# Fitting a minibinder to a SnoaL-like domain

The site on this SnoaL-like domain-containing protein from leotiomyceta poses a problem of mixed chemistry. Leucine, valine and methionine side chains lie close to a lysine, a glutamate and a polar turn, so a binder has to cover the greasy surface without stranding the polar groups beside it. All structures and binding effects described here are computed rather than measured, and may be mistaken.

Target sequence: MSLPASLPGLTTREAITDCVYRCVNAFDTNDLSLLNTSITEDGVLDLNGKIMRGRSAIQAECFDVVAKLDTTHFVTNVRVNIIDHEAPEPSKAAISATTLAQHYRSGQGTKPDATRYLTGAHYYIDAVRDEKDGLWKAKYWKLKVVWTEGDMGVITGN

Starting binder, 63 residues: MITLEAIKKNPNLYLFMLAMLGYDVSELYEKVKAADSAEAAYEAFREFGKENPEVREEYMADR

Helix 2 of the binder supplies most of the nonpolar contact. Its F16 lies against target L47, K50, C62, V65, V66 and I155, while its M17 and L21 meet target M152. The following loop hydrogen-bonds to target N48, and Y29 in helix 3 rests on target K50 and I51. Each design makes replacements in the template, meaning the best binder so far, and is compared with it.

## Helix 2 and the adjoining loop

N12D/M17G is expected to hurt binding. Binder N12 hydrogen-bonds to target K50 and the backbone of E61, whereas aspartate puts a negative charge near that glutamate. Glycine at 17 gives up methionine's packing against target M152 and T156, and is also a poor helix former. Either replacement could be responsible.

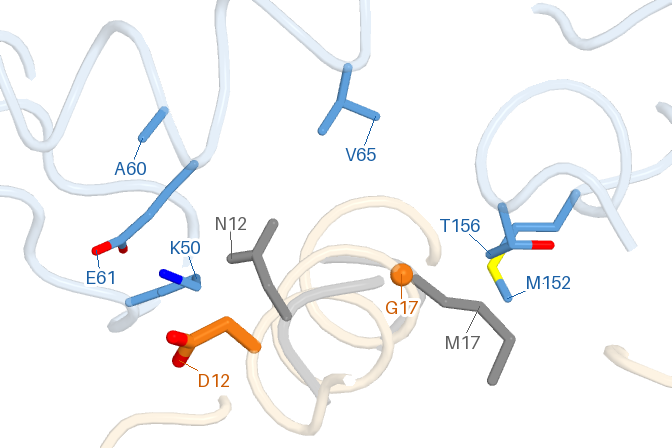
N12D/M17G near target K50, E61, M152 and T156, with old side chains in gray, new ones in orange and target residues in blue. Throughout, dashed lines are the polar contacts of just the one model drawn; some don't hold up in repeat predictions, and the text doesn't count them.

For A19V/V25E, the predicted loss is large. In the template, binder A19 touches target L47, and V25 lies against G49 and K50 while pairing its backbone with N48. The variant cannot be placed reliably on the target, so crowding at 19 and lost nonpolar contact at 25 are only conjectures.

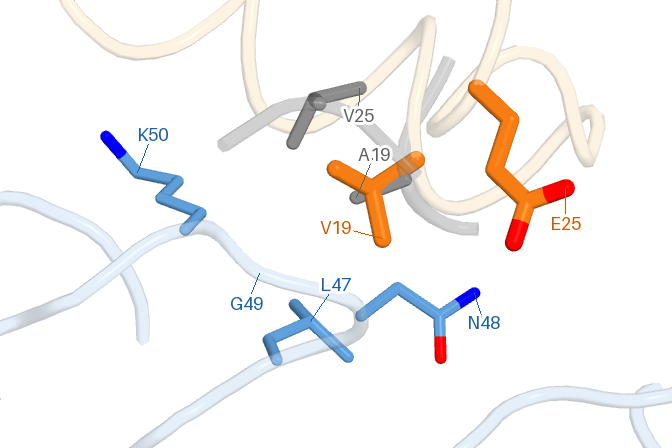
A19V/V25E with target L47, N48, G49 and K50.

L21Y is disfavored by the calculation. Tyrosine meets target M152 just as leucine does, and binder M20 now reaches it too. The contacts offer no clear cause, though a rigid ring may suit this spot less well than an aliphatic chain.

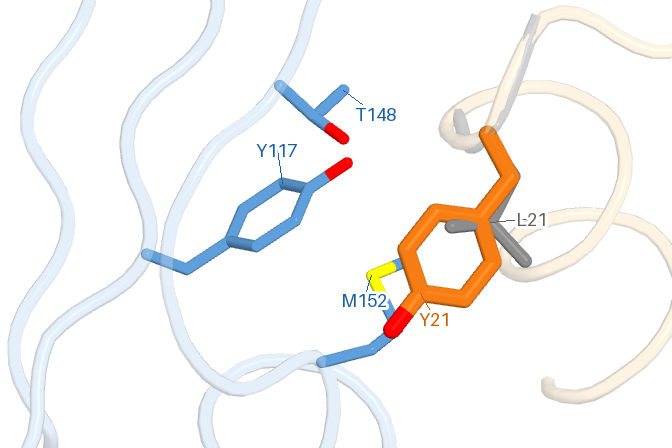
L21Y beside target Y117, T148 and M152.

D24T makes essentially no predicted difference. The binder's aspartate only grazes target N48 and G49, and threonine only grazes N48, which suggests that the negative charge contributes little. The template keeps D24.

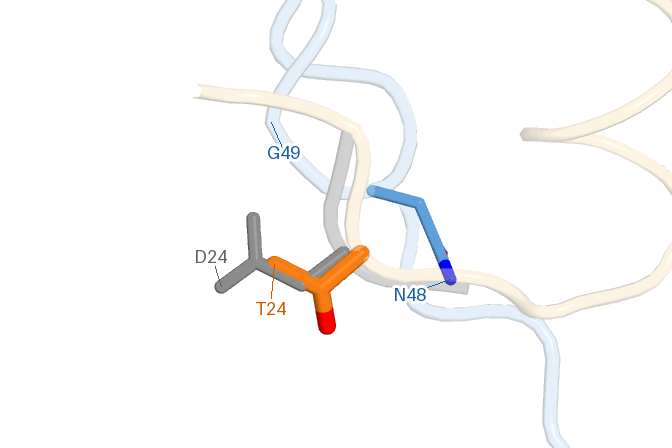
D24T next to target N48 and G49.

## Helix 3 and the nonpolar face of helix 2

The predicted effect of Y29R is neutral, and it is not adopted. Arginine's long chain preserves the contact with target K50 and I51, but the hydrogen bond to E61 goes and the new charge sits near target R53. Binder N12 also loses its hydrogen bonds. Added packing from binder L15 and M20 may compensate.

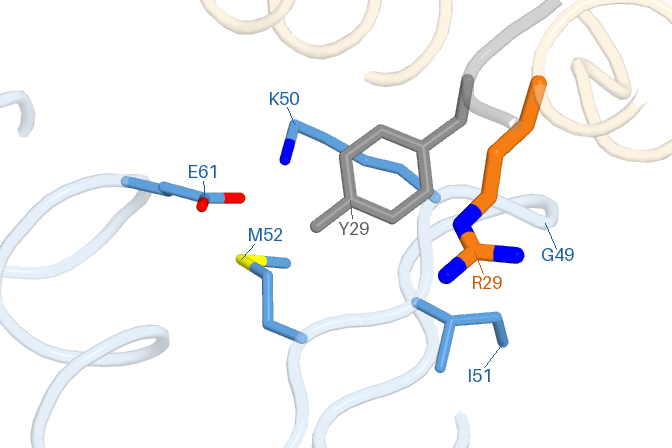
Y29R with target K50, I51 and E61.

M20I leaves predicted binding about where it was. Binder M20 touches target L47 and has a backbone hydrogen bond with Y117, while isoleucine instead nestles against Y117, T119 and M152. One set of contacts seems to substitute for the other, and methionine stays.

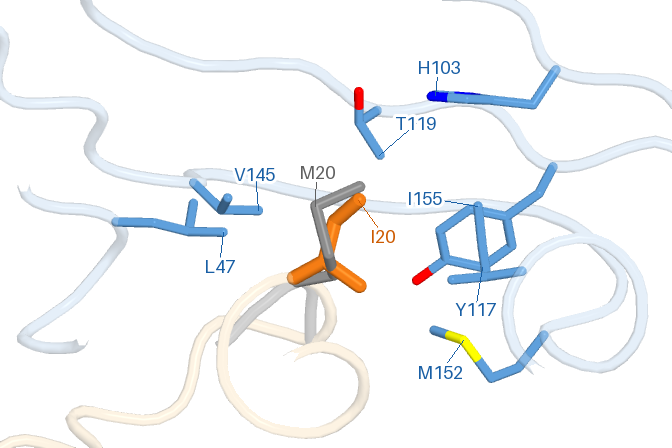
M20I among target L47, Y117, T119 and M152.

L13M/L21I is likewise expected neither to help nor to hurt. Methionine at 13 covers target V65 and T156 as leucine does. Isoleucine at 21 lets go of target M152 and merely brushes Y117 and T148, but binder M20 picks up M152. These conservative replacements appear tolerable together, though neither is carried forward.

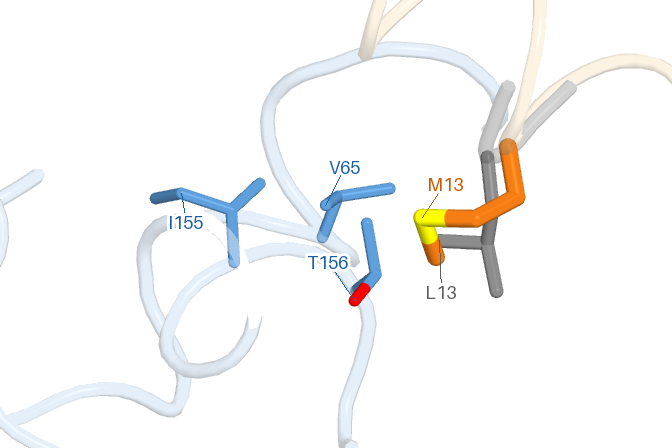
L13M near target V65, I155 and T156.

N12S/A19I is strongly disfavored by the calculation. Serine keeps the hydrogen bond to target K50 but loses E61. Isoleucine at 19 extends past target L47 to N48 and K50, while binder M20 shifts off L47 and V25 leaves G49. The larger residue may be wedging its neighbors aside, although the serine could share the blame.

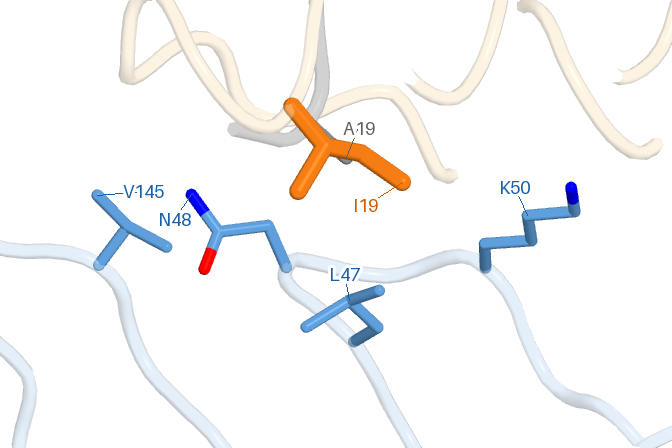
A19I against target L47, N48 and K50.

## The two ends of helix 2

M20Y/G22Y is expected to hurt badly. The template has backbone hydrogen bonds from binder M20 to target Y117 and from G22 to N48, but the variant yields no trustworthy bound structure. Glycine just after a helix often takes a conformation that other residues resist, so the turn may be strained. A ring at 20 might also be too bulky.

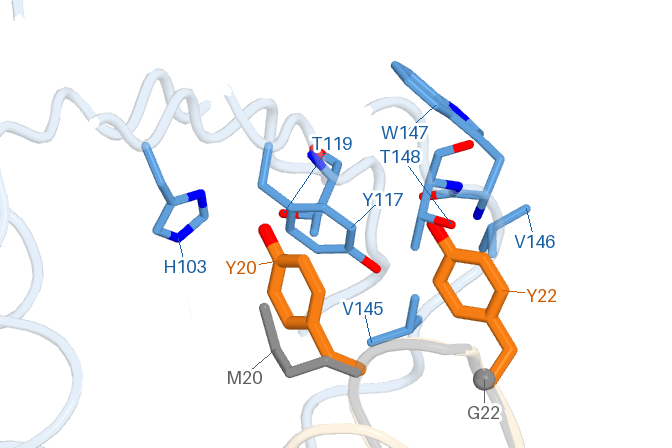
M20Y/G22Y laid onto the template's pose, near target H103, Y117, T119 and V145.

N12Y alone gives a predicted loss. Where the binder's asparagine hydrogen-bonds to target K50 and E61, tyrosine makes only glancing contact, and the bond from binder Y29 to E61 disappears too. A compact polar residue probably fits between these charged neighbors more easily than a ring.

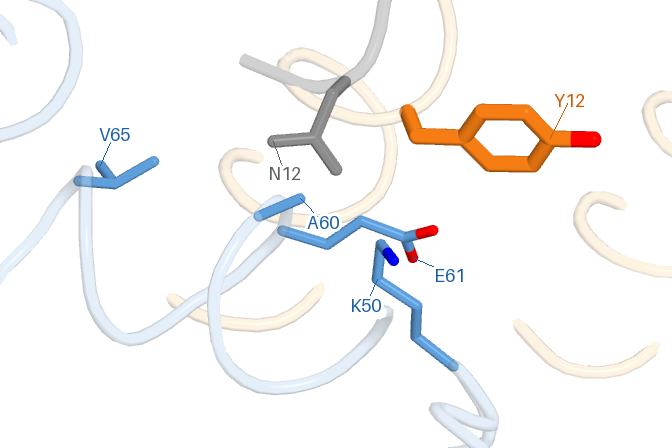
N12Y beside target K50 and E61.

With M17F/D24I, the predicted effect is sharply negative. Binder M17 ordinarily lies against target M152 and T156, and D24 is at the fringe near N48 and G49. The variant's position is too uncertain for new contacts to be read. Threonine is tolerated at 24, which casts some suspicion on the phenylalanine, but isoleucine is less polar and could disturb the loop.

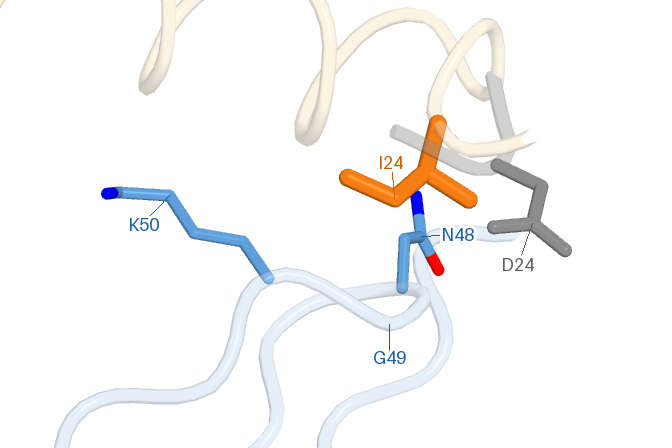
D24I near target N48, G49 and K50.

L13Y/V25W also brings a large predicted loss. Big aromatics replace the binder leucine that covers target V65 and T156 and the valine that sits against G49 and K50. No dependable binding arrangement emerges, so overfilling at either position is plausible but unproven.

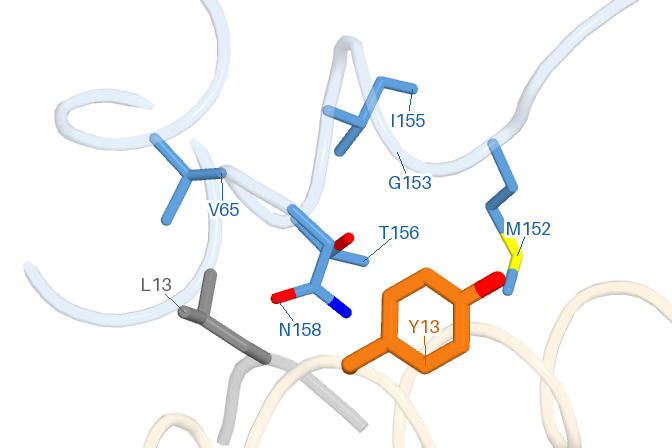
L13Y with target V65, I155 and T156.

## Around target K50

V25I/K33E is favored by the calculation and becomes the template. Isoleucine retains valine's backbone pairing with target N48 and its contact with G49 and K50. Binder position 33, in helix 3, has no lasting target contact as either lysine or glutamate. Binder L15 gains contact with K50, while N12 loses its hydrogen bonds and S26 leaves G49. These shifts do not readily explain the gain, but they suggest that those N12 bonds are dispensable.

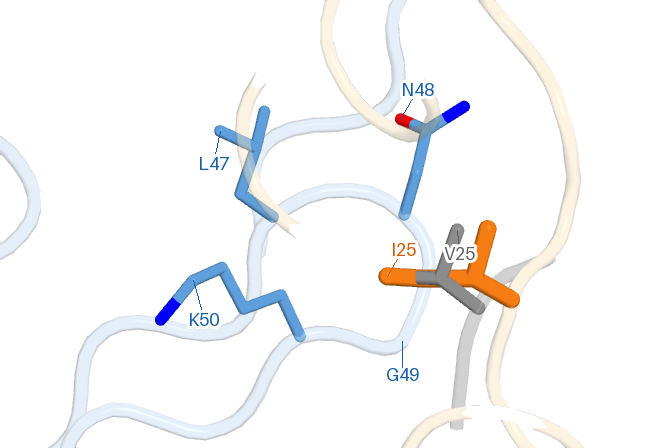
V25I against target N48, G49 and K50.

On this template, which carries I25 and E33, L15F is expected to hurt. Leucine and phenylalanine both lie against target K50, and binder N12 even regains its hydrogen bond to that lysine. The contacts leave the loss unexplained.

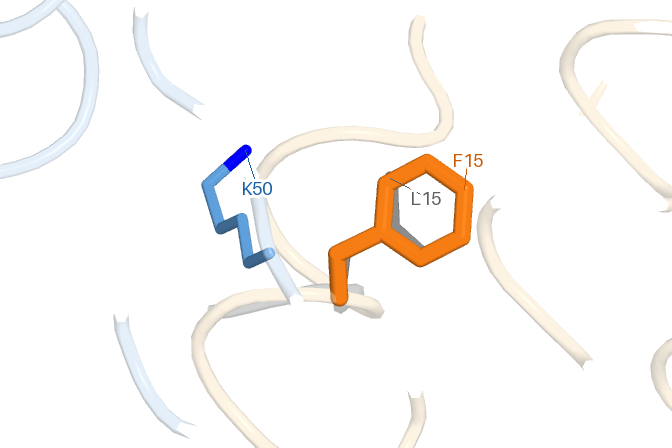
L15F beside target K50.

## Near target Y117, M152 and N48

The calculation strongly disfavors N12Y/M20F. Tyrosine at 12 touches target E61, as asparagine does in this template. Phenylalanine at 20 keeps M152 and the backbone bond with Y117, leaves L47, and adds packing with H103, Y117, T119 and I155. Broader contact evidently does not guarantee a better prediction. N12Y is already unfavorable on the earlier template, so the share due to M20F is unknown.

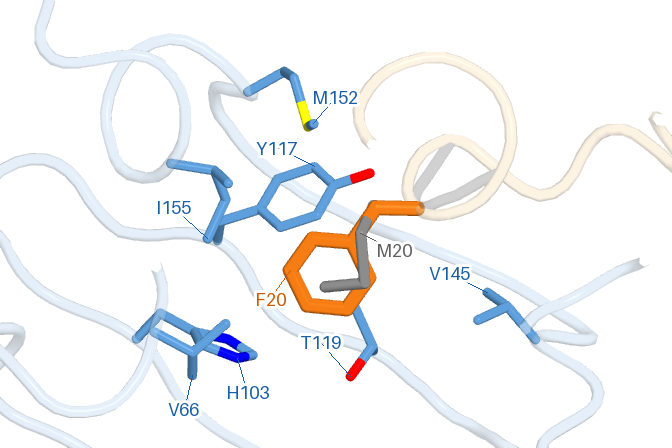
M20F among target H103, Y117, T119, M152 and I155.

A large predicted loss accompanies L21E/D24L. Glutamate at 21 still touches target M152 and adds hydrogen bonds to Y117 and T148, while leucine at 24 stays peripheral. Binder M20 loses its backbone bond with Y117, and I25 loses G49. The new bonds may not repay the cost of stripping water from a carboxylate, although an effect of L24 cannot be excluded.

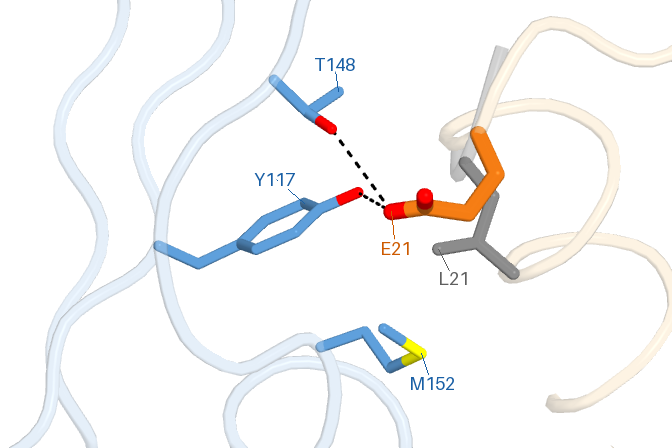
L21E with target Y117, T148 and M152.

L21Y, now on the I25/E33 template, has a strongly negative predicted effect. Again tyrosine keeps leucine's contact with target M152, and binder N12 recovers its bond to K50, so no missing interaction accounts for the result. A loss on both templates does point to the tyrosine itself as a poor fit.

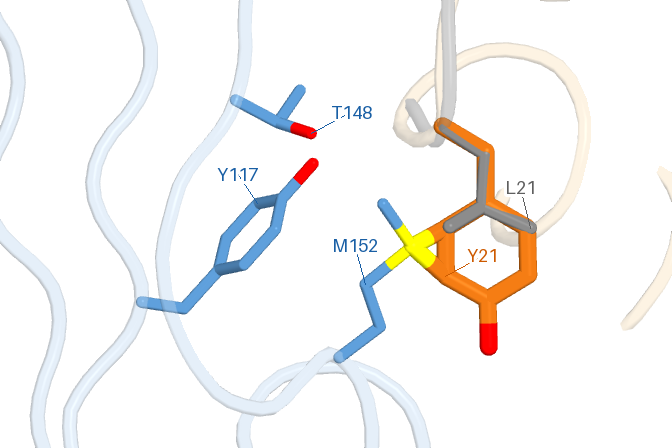
L21Y near target Y117, T148 and M152.

I25V yields a predicted gain and is carried forward. The restored valine makes the same backbone pairing with target N48 and the same contacts with G49 and K50. The contacts do not distinguish the two residues, but isoleucine's extra carbon may be more than this close approach comfortably accommodates.

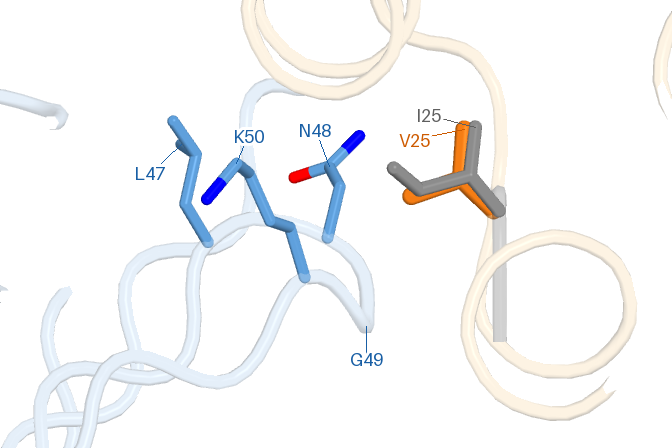
I25V against target N48, G49 and K50.

## The whole complex

The best design overall is this last one: MITLEAIKKNPNLYLFMLAMLGYDVSELYEKVEAADSAEAAYEAFREFGKENPEVREEYMADR

It differs from the starting binder only by K33E, yet its predicted binding is far better and its interface is modelled with confidence. That comparison isolates K33E as the useful replacement. Since E33 makes no persistent contact with the target, it may act through overall charge or the binder's own structure, but the contacts cannot say which.

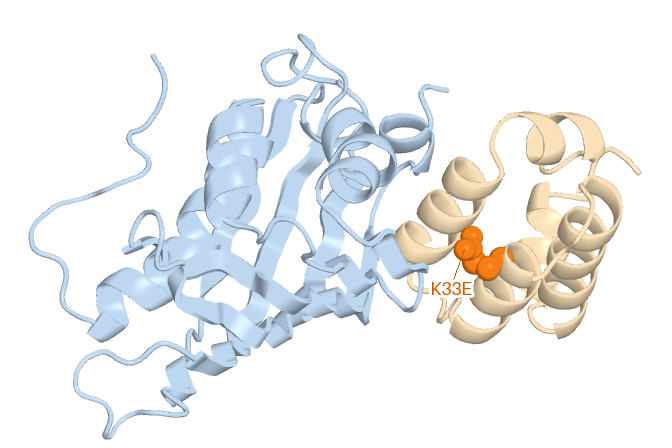
The final complex, with the target in pale blue, the binder in pale orange and the changed side chain, E33, as orange spheres.

## What the target wants

The predictions favor a helix that presents mostly aliphatic side chains around binder F16. That residue spans target L47, K50, C62, V65, V66 and I155, although no replacement tests its importance. Binder L15 covers target K50, A19 meets L47, and M17, M20 and L21 gather around M152. Isoleucine is tolerated at 20, as is L13M together with L21I.

In the loop, the favored arrangement has backbone hydrogen bonds from binder G22, Y23 and V25 to target N48, with valine preferred to isoleucine at 25. Position 24 accepts aspartate or threonine. Beside target E61, asparagine does better than tyrosine at binder position 12. Tyrosine and arginine serve about equally at 29, over target K50 and I51, and glutamate is favored over lysine at 33, outside the contact surface.

The clearest thing to avoid is a new aromatic ring at binder position 12, 15 or 21, each disfavored on its own. Evidence from paired replacements also counsels caution with larger residues at 19, rings at 13, 17, 20, 22 or 25, acids at 12, 21 or 25, glycine at 17 and greasy side chains at 24. At this site, extra contacts or hydrogen bonds do not by themselves improve predicted binding.